Q: The target is a DNA binding HTH domain-containing protein from Streptomyces griseoruber.

Target sequence: MPSEDIRELVTALAPRPAPGQPPLTWTLDALRALERHPWAGNVTELAHLVRALAEHRRATGPVRRAELPDPVREGPASRPLSPTEHAERAAILEALHAHGGNRARTAAALGIARATLYRKLRGYRV

Starting antibody Fv, heavy (HC) and light (LC) chains each numbered sequentially: VH: EVQLEESGGGLVTPGGSLRLSCAASGYTFSESAMSWVRQTPEKRLEWVAFIAADSSIKSYPDTVKGRFTISRDDAKNTLYLQMSSLQSEDTAMYYCTRLLNNDISYWGRGTTLTVSS VL: QAVVTQESALTTSPGETVTLTCRSSTGAITTDHTVNWVQEKPDHLFTGLIGAANKRHAGVPVRFSGSLIGGKAALTITGAQTEDEAIYFCALLFVGFPVFGGGTKLTVL

Computed backbone of the complex, before any changes:
């Protein structure tokens, strides 16, 4: 996925803001971090990130680089995942989506401690 | 005290169907994820189904996917495993387990399924 | 496709220290992983011994301890008792699906 397309895609992928809410905007640092990430040519992963930010962000103003998940914020230092790790990562992301990005509710539903979920998300750089 | 009690096991012929039940007590059933685990005659433990506390996610290993369905009825504090197209390899003791804070420390006493001609 | 491997059988004597190990095909087991140890005694009685972060469950004798040694999970019984004769399973808990080891049959002579 060409890096220049990322800026157009995050605009297109953002959900319609709730009434009275400003649309999602981005700092240049955040856009550059999104552009550096190798997205593996997969718009679905980018859409998940944009939707999670739009739904669960507590900060006001443009999305800053510090608000991005570790794999995107830190850049392309991710190691290859085993098939089992891919399955676990997929299960975590599906559960997050089902709970609108709410990490505490996701952990409770999955039967794991919140600290474990946070550690898994950090290790998978999501 | 947490108690899990499986039932519904029995003898079926290959290709048959059976539903297992697990009655839960001693905790808030609706707040816990649950699993079914089986022990084969060779004493191997195999996970066979998982359901999130709110049923938002169900998962199965490839060996049973499409044949087994996990479900829960929170009003009855009961976990279910619907099994179809049963094969001899499904012969095992079946246990329900509660998952809480990364632990599977609560097990039922099991119910036996035998698939034989 | 994680495979969890344990010794198939071990023999010890009362009062001796014995260590059971648990290895993952996906690589070293670290503090980032969730490992549980479960004991099976006759009549299909399963009891959790060691939970996440090597925490001993309530009521489990202090002679049982969990640890990480050389990229493996380990269950150590310090001063084994005859009632410790059982099958011991480790489980590597991936979110949404546990992966069990093959179990170690411990004989205490």
């Amino acid at each position: 996925m060409p890096s220049e397309d990322i800026r157009e895609l995050v605009t297109a992928l953002a959900p319609r803001p709730a009434p009275g809410q400003p649309p999602l905007t981005w700092t240049l640092d955040a856009l550059r971090a999104l552009e550096r990430h190798p997205w593996a040519g997969n718009v679905t992963e980018l859409a998940h990130l944009v939707r999670a930010l739009a739904e669960h962000r507590r900060a006001t103003g443009p999305v800053r680089r510090a608000e991005l998940p570790d794999p995107v914020r830190e850049g392309p230092a991710s190691r290859p995942l085993s098939p089992t790790e891919h399955a676990e990562r997929a299960a975590i992301l599906e559960a997050l989506h089902a709970h609108g990005g709410n990490r505490a509710r996701t952990a409770a539903a999955l039967g794991i401690a919140r600290a474990t979920l946070y550690r898994k998300l950090r290790g998978y750089r999501v | 005290e947490v108690q899990l009690e499986e039932s519904g096991g029995g003898l079926v012929t290959p290709g048959g169907s059976l539903r297992l039940s697990c009655a839960a007590s001693g905790y808030t059933f609706s707040e816990s994820a649950m699993s079914w685990v089986r022990q084969t005659p060779e004493k191997r433990l195999e996970w066979v189904a998982f359901i999130a506390a709110d049923s938002s996610i169900k998962s199965y290993p490839d060996t049973v996917k499409g044949r087994f369905t996990i479900s829960r009825d929170d009003a009855k504090n009961t976990l279910y495993l619907q099994m179809s197209s049963l094969q001899s390899e499904d012969t095992a003791m079946y246990y329900c387990t509660r998952l809480l804070n990364n632990d599977i420390s609560y097990w039922g006493r099991g119910t036996t399924l035998t698939v034989s001609s | 496709q994680a495979v969890v491997t344990q010794e198939s059988a071990l023999t010890t004597s009362p009062g001796e220290t014995v260590t059971l190990t648990c290895r993952s095909s996906t690589g070293a087991i670290t503090t980032d992983h969730t490992v549980n140890w479960v004991q099976e005694k006759p009549d299909h009685l399963f009891t959790g011994l060691i939970g996440a972060a090597n925490k001993r469950h309530a009521g489990v004798p202090v002679r049982f301890s969990g640890s990480l040694i050389g990229g493996k999970a380990a269950l150590t019984i310090t001063g084994a008792q005859t009632e410790d004769e059982a099958i011991y399973f480790c489980a590597l808990l991936f979110v949404g699906f546990p992966v069990f080891g093959g179990g170690t049959k411990l004989t205490v002579l």

A: All structures and binding effects here are computed predictions, not measurements.

Q: HC N102, in CDR-H3, hydrogen-bonds to target T116 and the backbones of G111 and A113, and rests against I112 and T116. What does N102D do?

A: It is predicted to strengthen binding and becomes the baseline. The contacts are unchanged, so they don't explain the gain, though a charged carboxylate may accept hydrogen bonds more strongly than an amide.

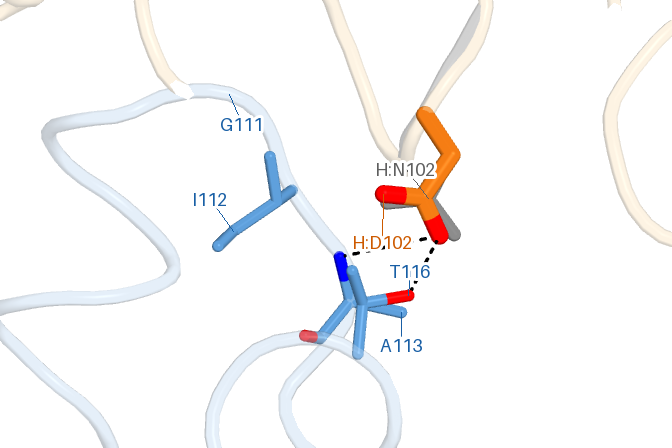
HC N102D by target G111, I112, A113 and T116, old binder overlaid on the new pose, with the old side chain gray, the new orange and the target blue. Throughout, dashed lines are the polar contacts of just the one model drawn; some don't hold up in repeat predictions, and the text doesn't count them.

Q: LC G96, in CDR-L3, has no lasting target contact. What about G96A?

A: The predicted effect is positive, and the substitution is kept. Alanine only grazes target A91, while HC I57 gains contact with target L110 and LC F97 loses target T84. Replacing a flexible glycine may steady the loop.

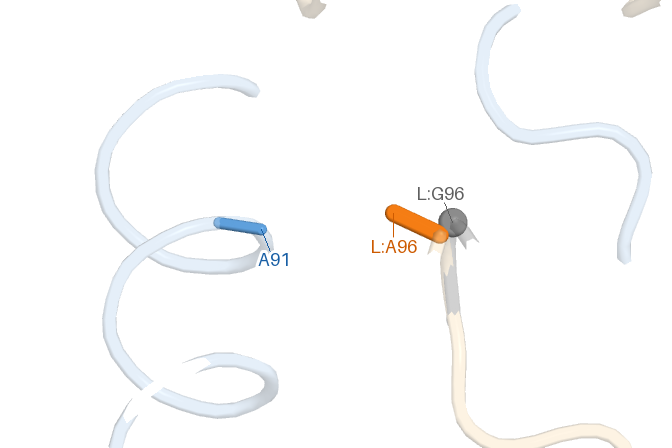
LC G96A beside target A91.

Q: Take HC A53F/L99H/D102L. A53, in CDR-H2, touches target A109 and bonds to its backbone, L99 brushes target G111, and D102 makes the hydrogen bonds just described.

A: This mutant is predicted to weaken binding. HC F53 adds target A108, but HC H99 has no stable contact, and HC L102 retains only packing against target I112. Losing those hydrogen bonds is a plausible cause, although three simultaneous substitutions prevent assigning blame.

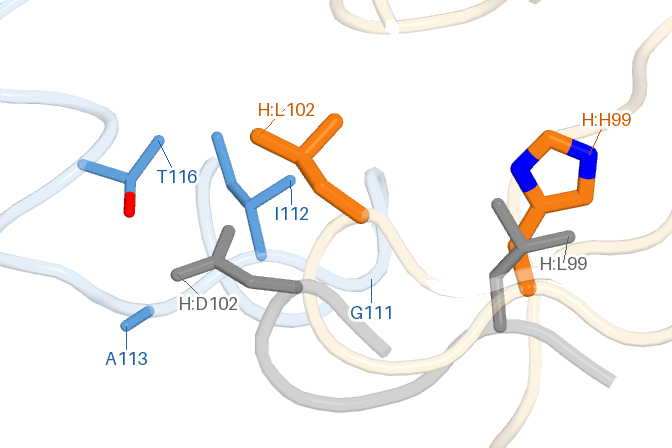
HC D102L and L99H with target G111, I112, A113 and T116.

Q: And HC A52G/D102S with LC F97Y? HC A52 lies against target A109, HC D102 bonds and packs along target G111 to T116, and LC F97 contacts target A87 and E88.

A: The predicted effect is strongly negative. HC G52 hardly reaches target A109, HC S102 keeps the hydrogen bonds but loses the packing, and LC Y97 trades target E88 for T84. Preserving those bonds seems insufficient, but no single substitution is isolated.

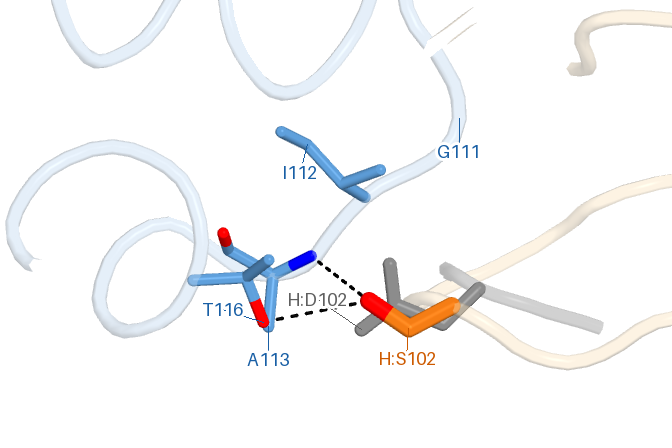
HC D102S with target G111, I112, A113 and T116.

Q: LC T31, in CDR-L1, just skims target R119. How does T31E fare?

A: Predicted binding is about the same, so the baseline stays. Glutamate is equally peripheral and forms no salt bridge with that arginine.

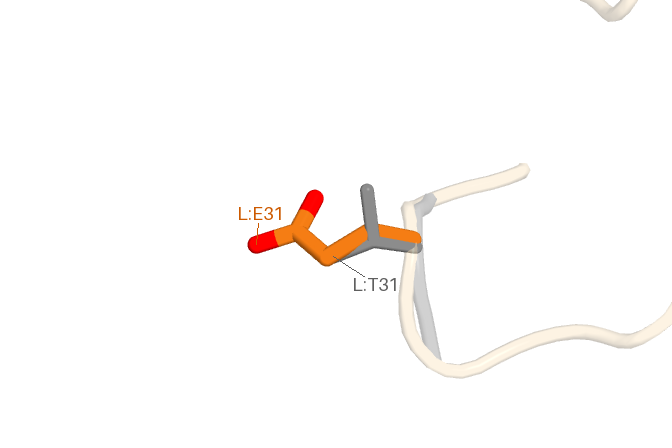
LC T31E, with no target residue close enough to draw.

Q: What about HC D102V alone, replacing the aspartate bonded to target G111, A113 and T116?

A: It is predicted to weaken binding greatly. Valine keeps the backbone bond to target G111 and contact with I112, but loses A113 and T116. Its nonpolar side chain cannot hydrogen-bond, suggesting that this site needs a polar partner.

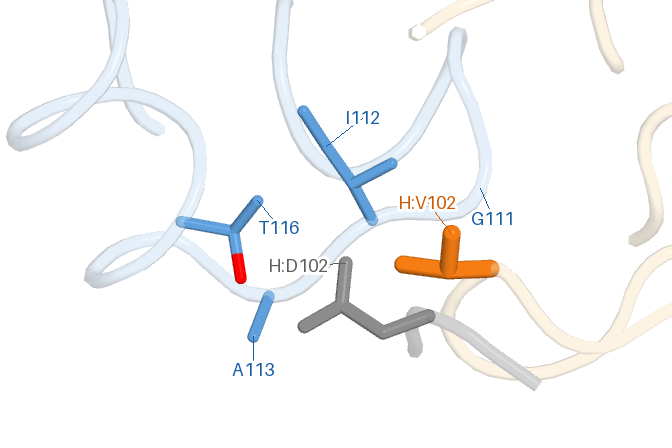
HC D102V with target G111, I112, A113 and T116.

Q: LC P98, in CDR-L3, makes no persistent contact. Does P98A matter?

A: The predicted effect is neutral, and it is not kept. Alanine also stays off the target. LC F97 picks up target T84 while LC V95 loses target K120, so the loop apparently tolerates small shifts.

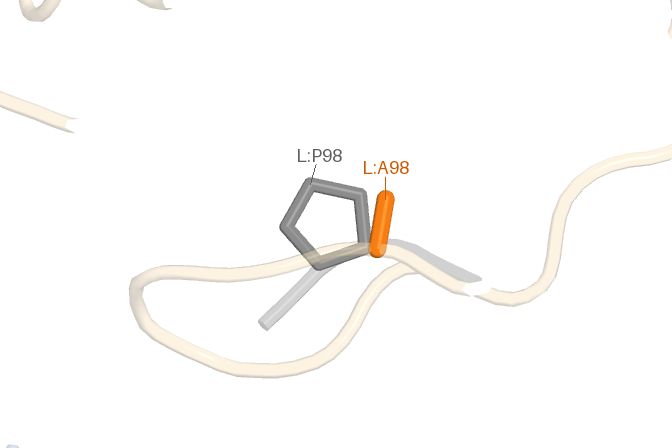
LC P98A, with no target residue near enough to show.

Q: HC F50, in CDR-H2, sits against target L110. What happens with F50M?

A: A large weakening of binding is predicted. Methionine still touches target L110, but HC I57 no longer does. A flexible chain probably supports this hydrophobic cluster less well than a broad, rigid ring.

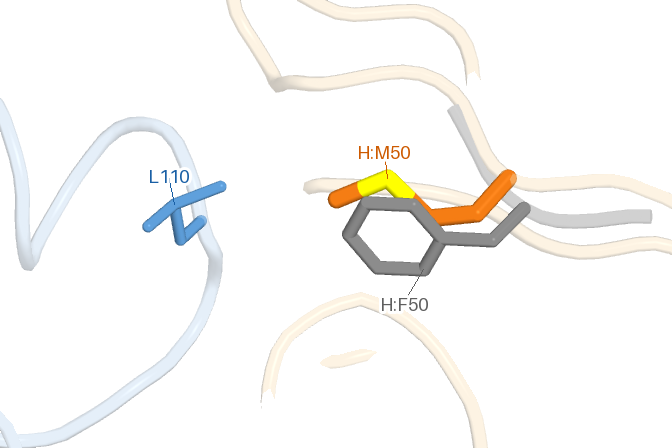
HC F50M beside target L110.

Q: And HC F50V, replacing the same ring against target L110?

A: The predicted effect is strongly negative. Valine makes no consistent target contact, and HC I57 again loses target L110. Together with methionine, this suggests that shape and size matter here beyond hydrophobicity.

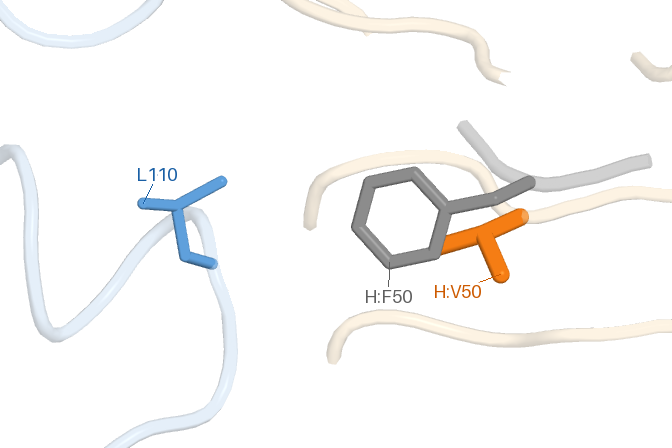
HC F50V beside target L110.

Q: Consider HC F50K/I57F with LC H33W. HC F50 contacts target L110, HC I57 contacts target E94, A95 and L110, and LC H33 grazes target R119.

A: This mutant is predicted to weaken binding severely. No reliable pose emerges, so new contacts cannot be described. Lysine beside a leucine could be costly, but the two enlarged side chains may also contribute.

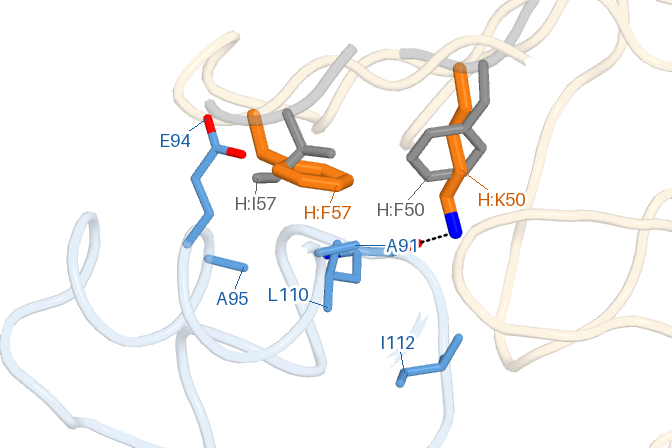
HC I57F and F50K with target A91, E94, A95, L110 and I112.

Q: What about HC I57L/L99I/S105D? I57 lies against target E94, A95 and L110, L99 barely reaches target G111, and S105 has no regular contact.

A: The predicted effect is positive, making this the baseline. HC L57 now contacts target A91 and E94, HC I99 settles against target G111, and HC D105 remains off the target. The rebranched side chains may fit more snugly, but credit belongs to the set.

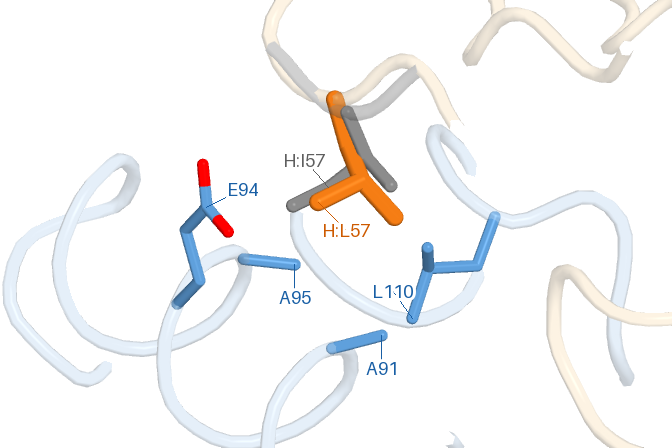
HC I57L with target A91, E94, A95 and L110.

Q: HC L100, in CDR-H3, lightly touches target G111. What does L100I do?

A: Little change in binding is predicted, and the baseline holds. Isoleucine's contact is just as faint, so branching probably matters little here.

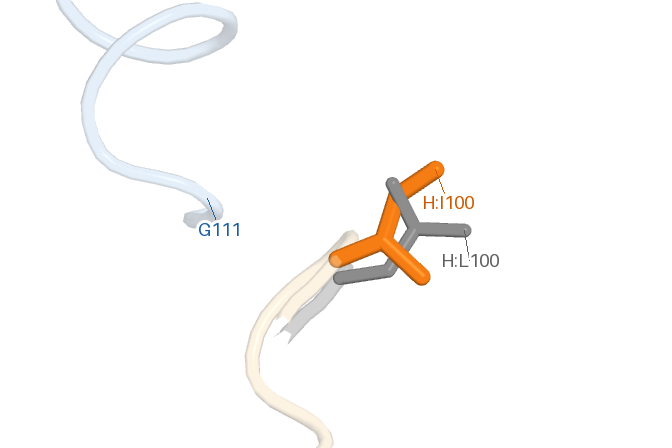
HC L100I beside target G111.

Q: HC I99 rests on target G111. How about I99N?

A: The predicted effect is negligible, so isoleucine stays. Asparagine only brushes target G111, suggesting that close packing at this position contributes little.

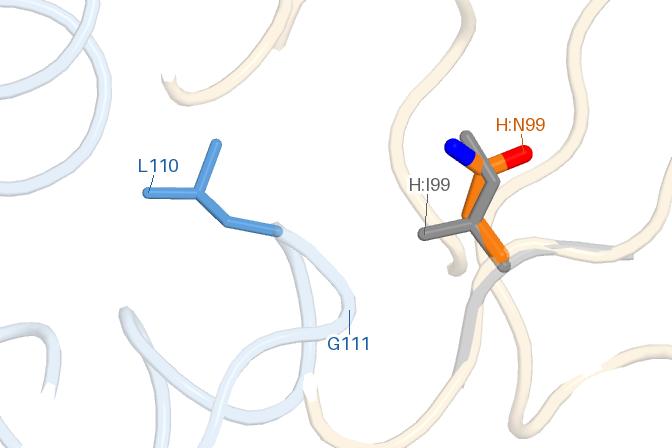
HC I99N with target L110 and G111.

Q: LC D32, in CDR-L1, meets target R119 through packing, a backbone hydrogen bond and a salt bridge. What about D32Q?

A: Predicted binding is essentially unchanged, and aspartate is retained. Glutamine loses both polar interactions but touches target R119 and P38, and LC T30 also reaches P38. The new packing may compensate, or the salt bridge may be worth little.

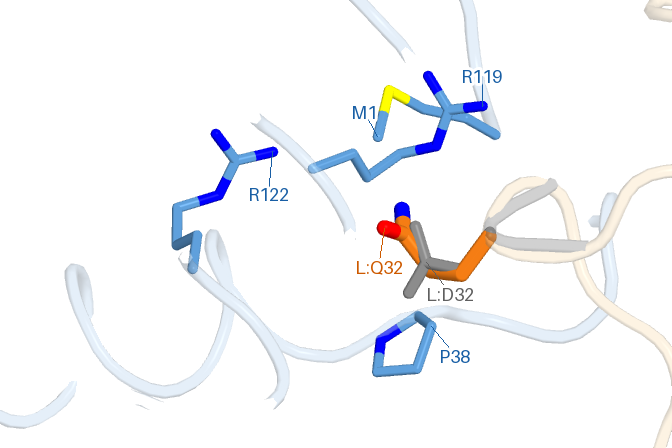
LC D32Q with target M1, P38, R119 and R122, old binder overlaid on the new pose.

Q: Which design is best overall?

A: The one carrying HC I57L/L99I/N102D/S105D and LC G96A, with a confidently modelled interface and much stronger predicted binding than the start.

Its sequence: VH: EVQLEESGGGLVTPGGSLRLSCAASGYTFSESAMSWVRQTPEKRLEWVAFIAADSSLKSYPDTVKGRFTISRDDAKNTLYLQMSSLQSEDTAMYYCTRILNDDIDYWGRGTTLTVSS VL: QAVVTQESALTTSPGETVTLTCRSSTGAITTDHTVNWVQEKPDHLFTGLIGAANKRHAGVPVRFSGSLIGGKAALTITGAQTEDEAIYFCALLFVAFPVFGGGTKLTVL

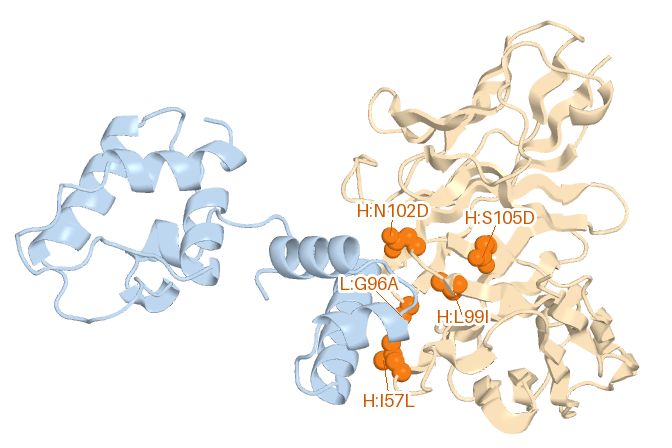
The whole final complex, target pale blue and binder pale orange, with side chains that differ from the start as orange spheres.

Q: What does this target want from a binder?

A: The predictions favor phenylalanine at HC 50 against target L110, and aspartate at HC 102, hydrogen-bonding around target G111, A113 and T116. They prefer alanine to glycine at LC 96, and support leucine at HC 57, though only as part of a combination.

Around these, the modelled interface relies on HC A52 and A53 at target A109, HC D54 at target H99, and HC N101 at target G111. Hydrophobic LC F94, V95 and F97 gather around target E88, with LC A2 at target T84. None of these was varied alone.

HC 99 and 100 and LC 31, 32 and 98 each tolerate the single substitution tried. The predictions argue most clearly against replacing the HC 50 ring with a smaller or more flexible side chain, and against a nonpolar residue at HC 102.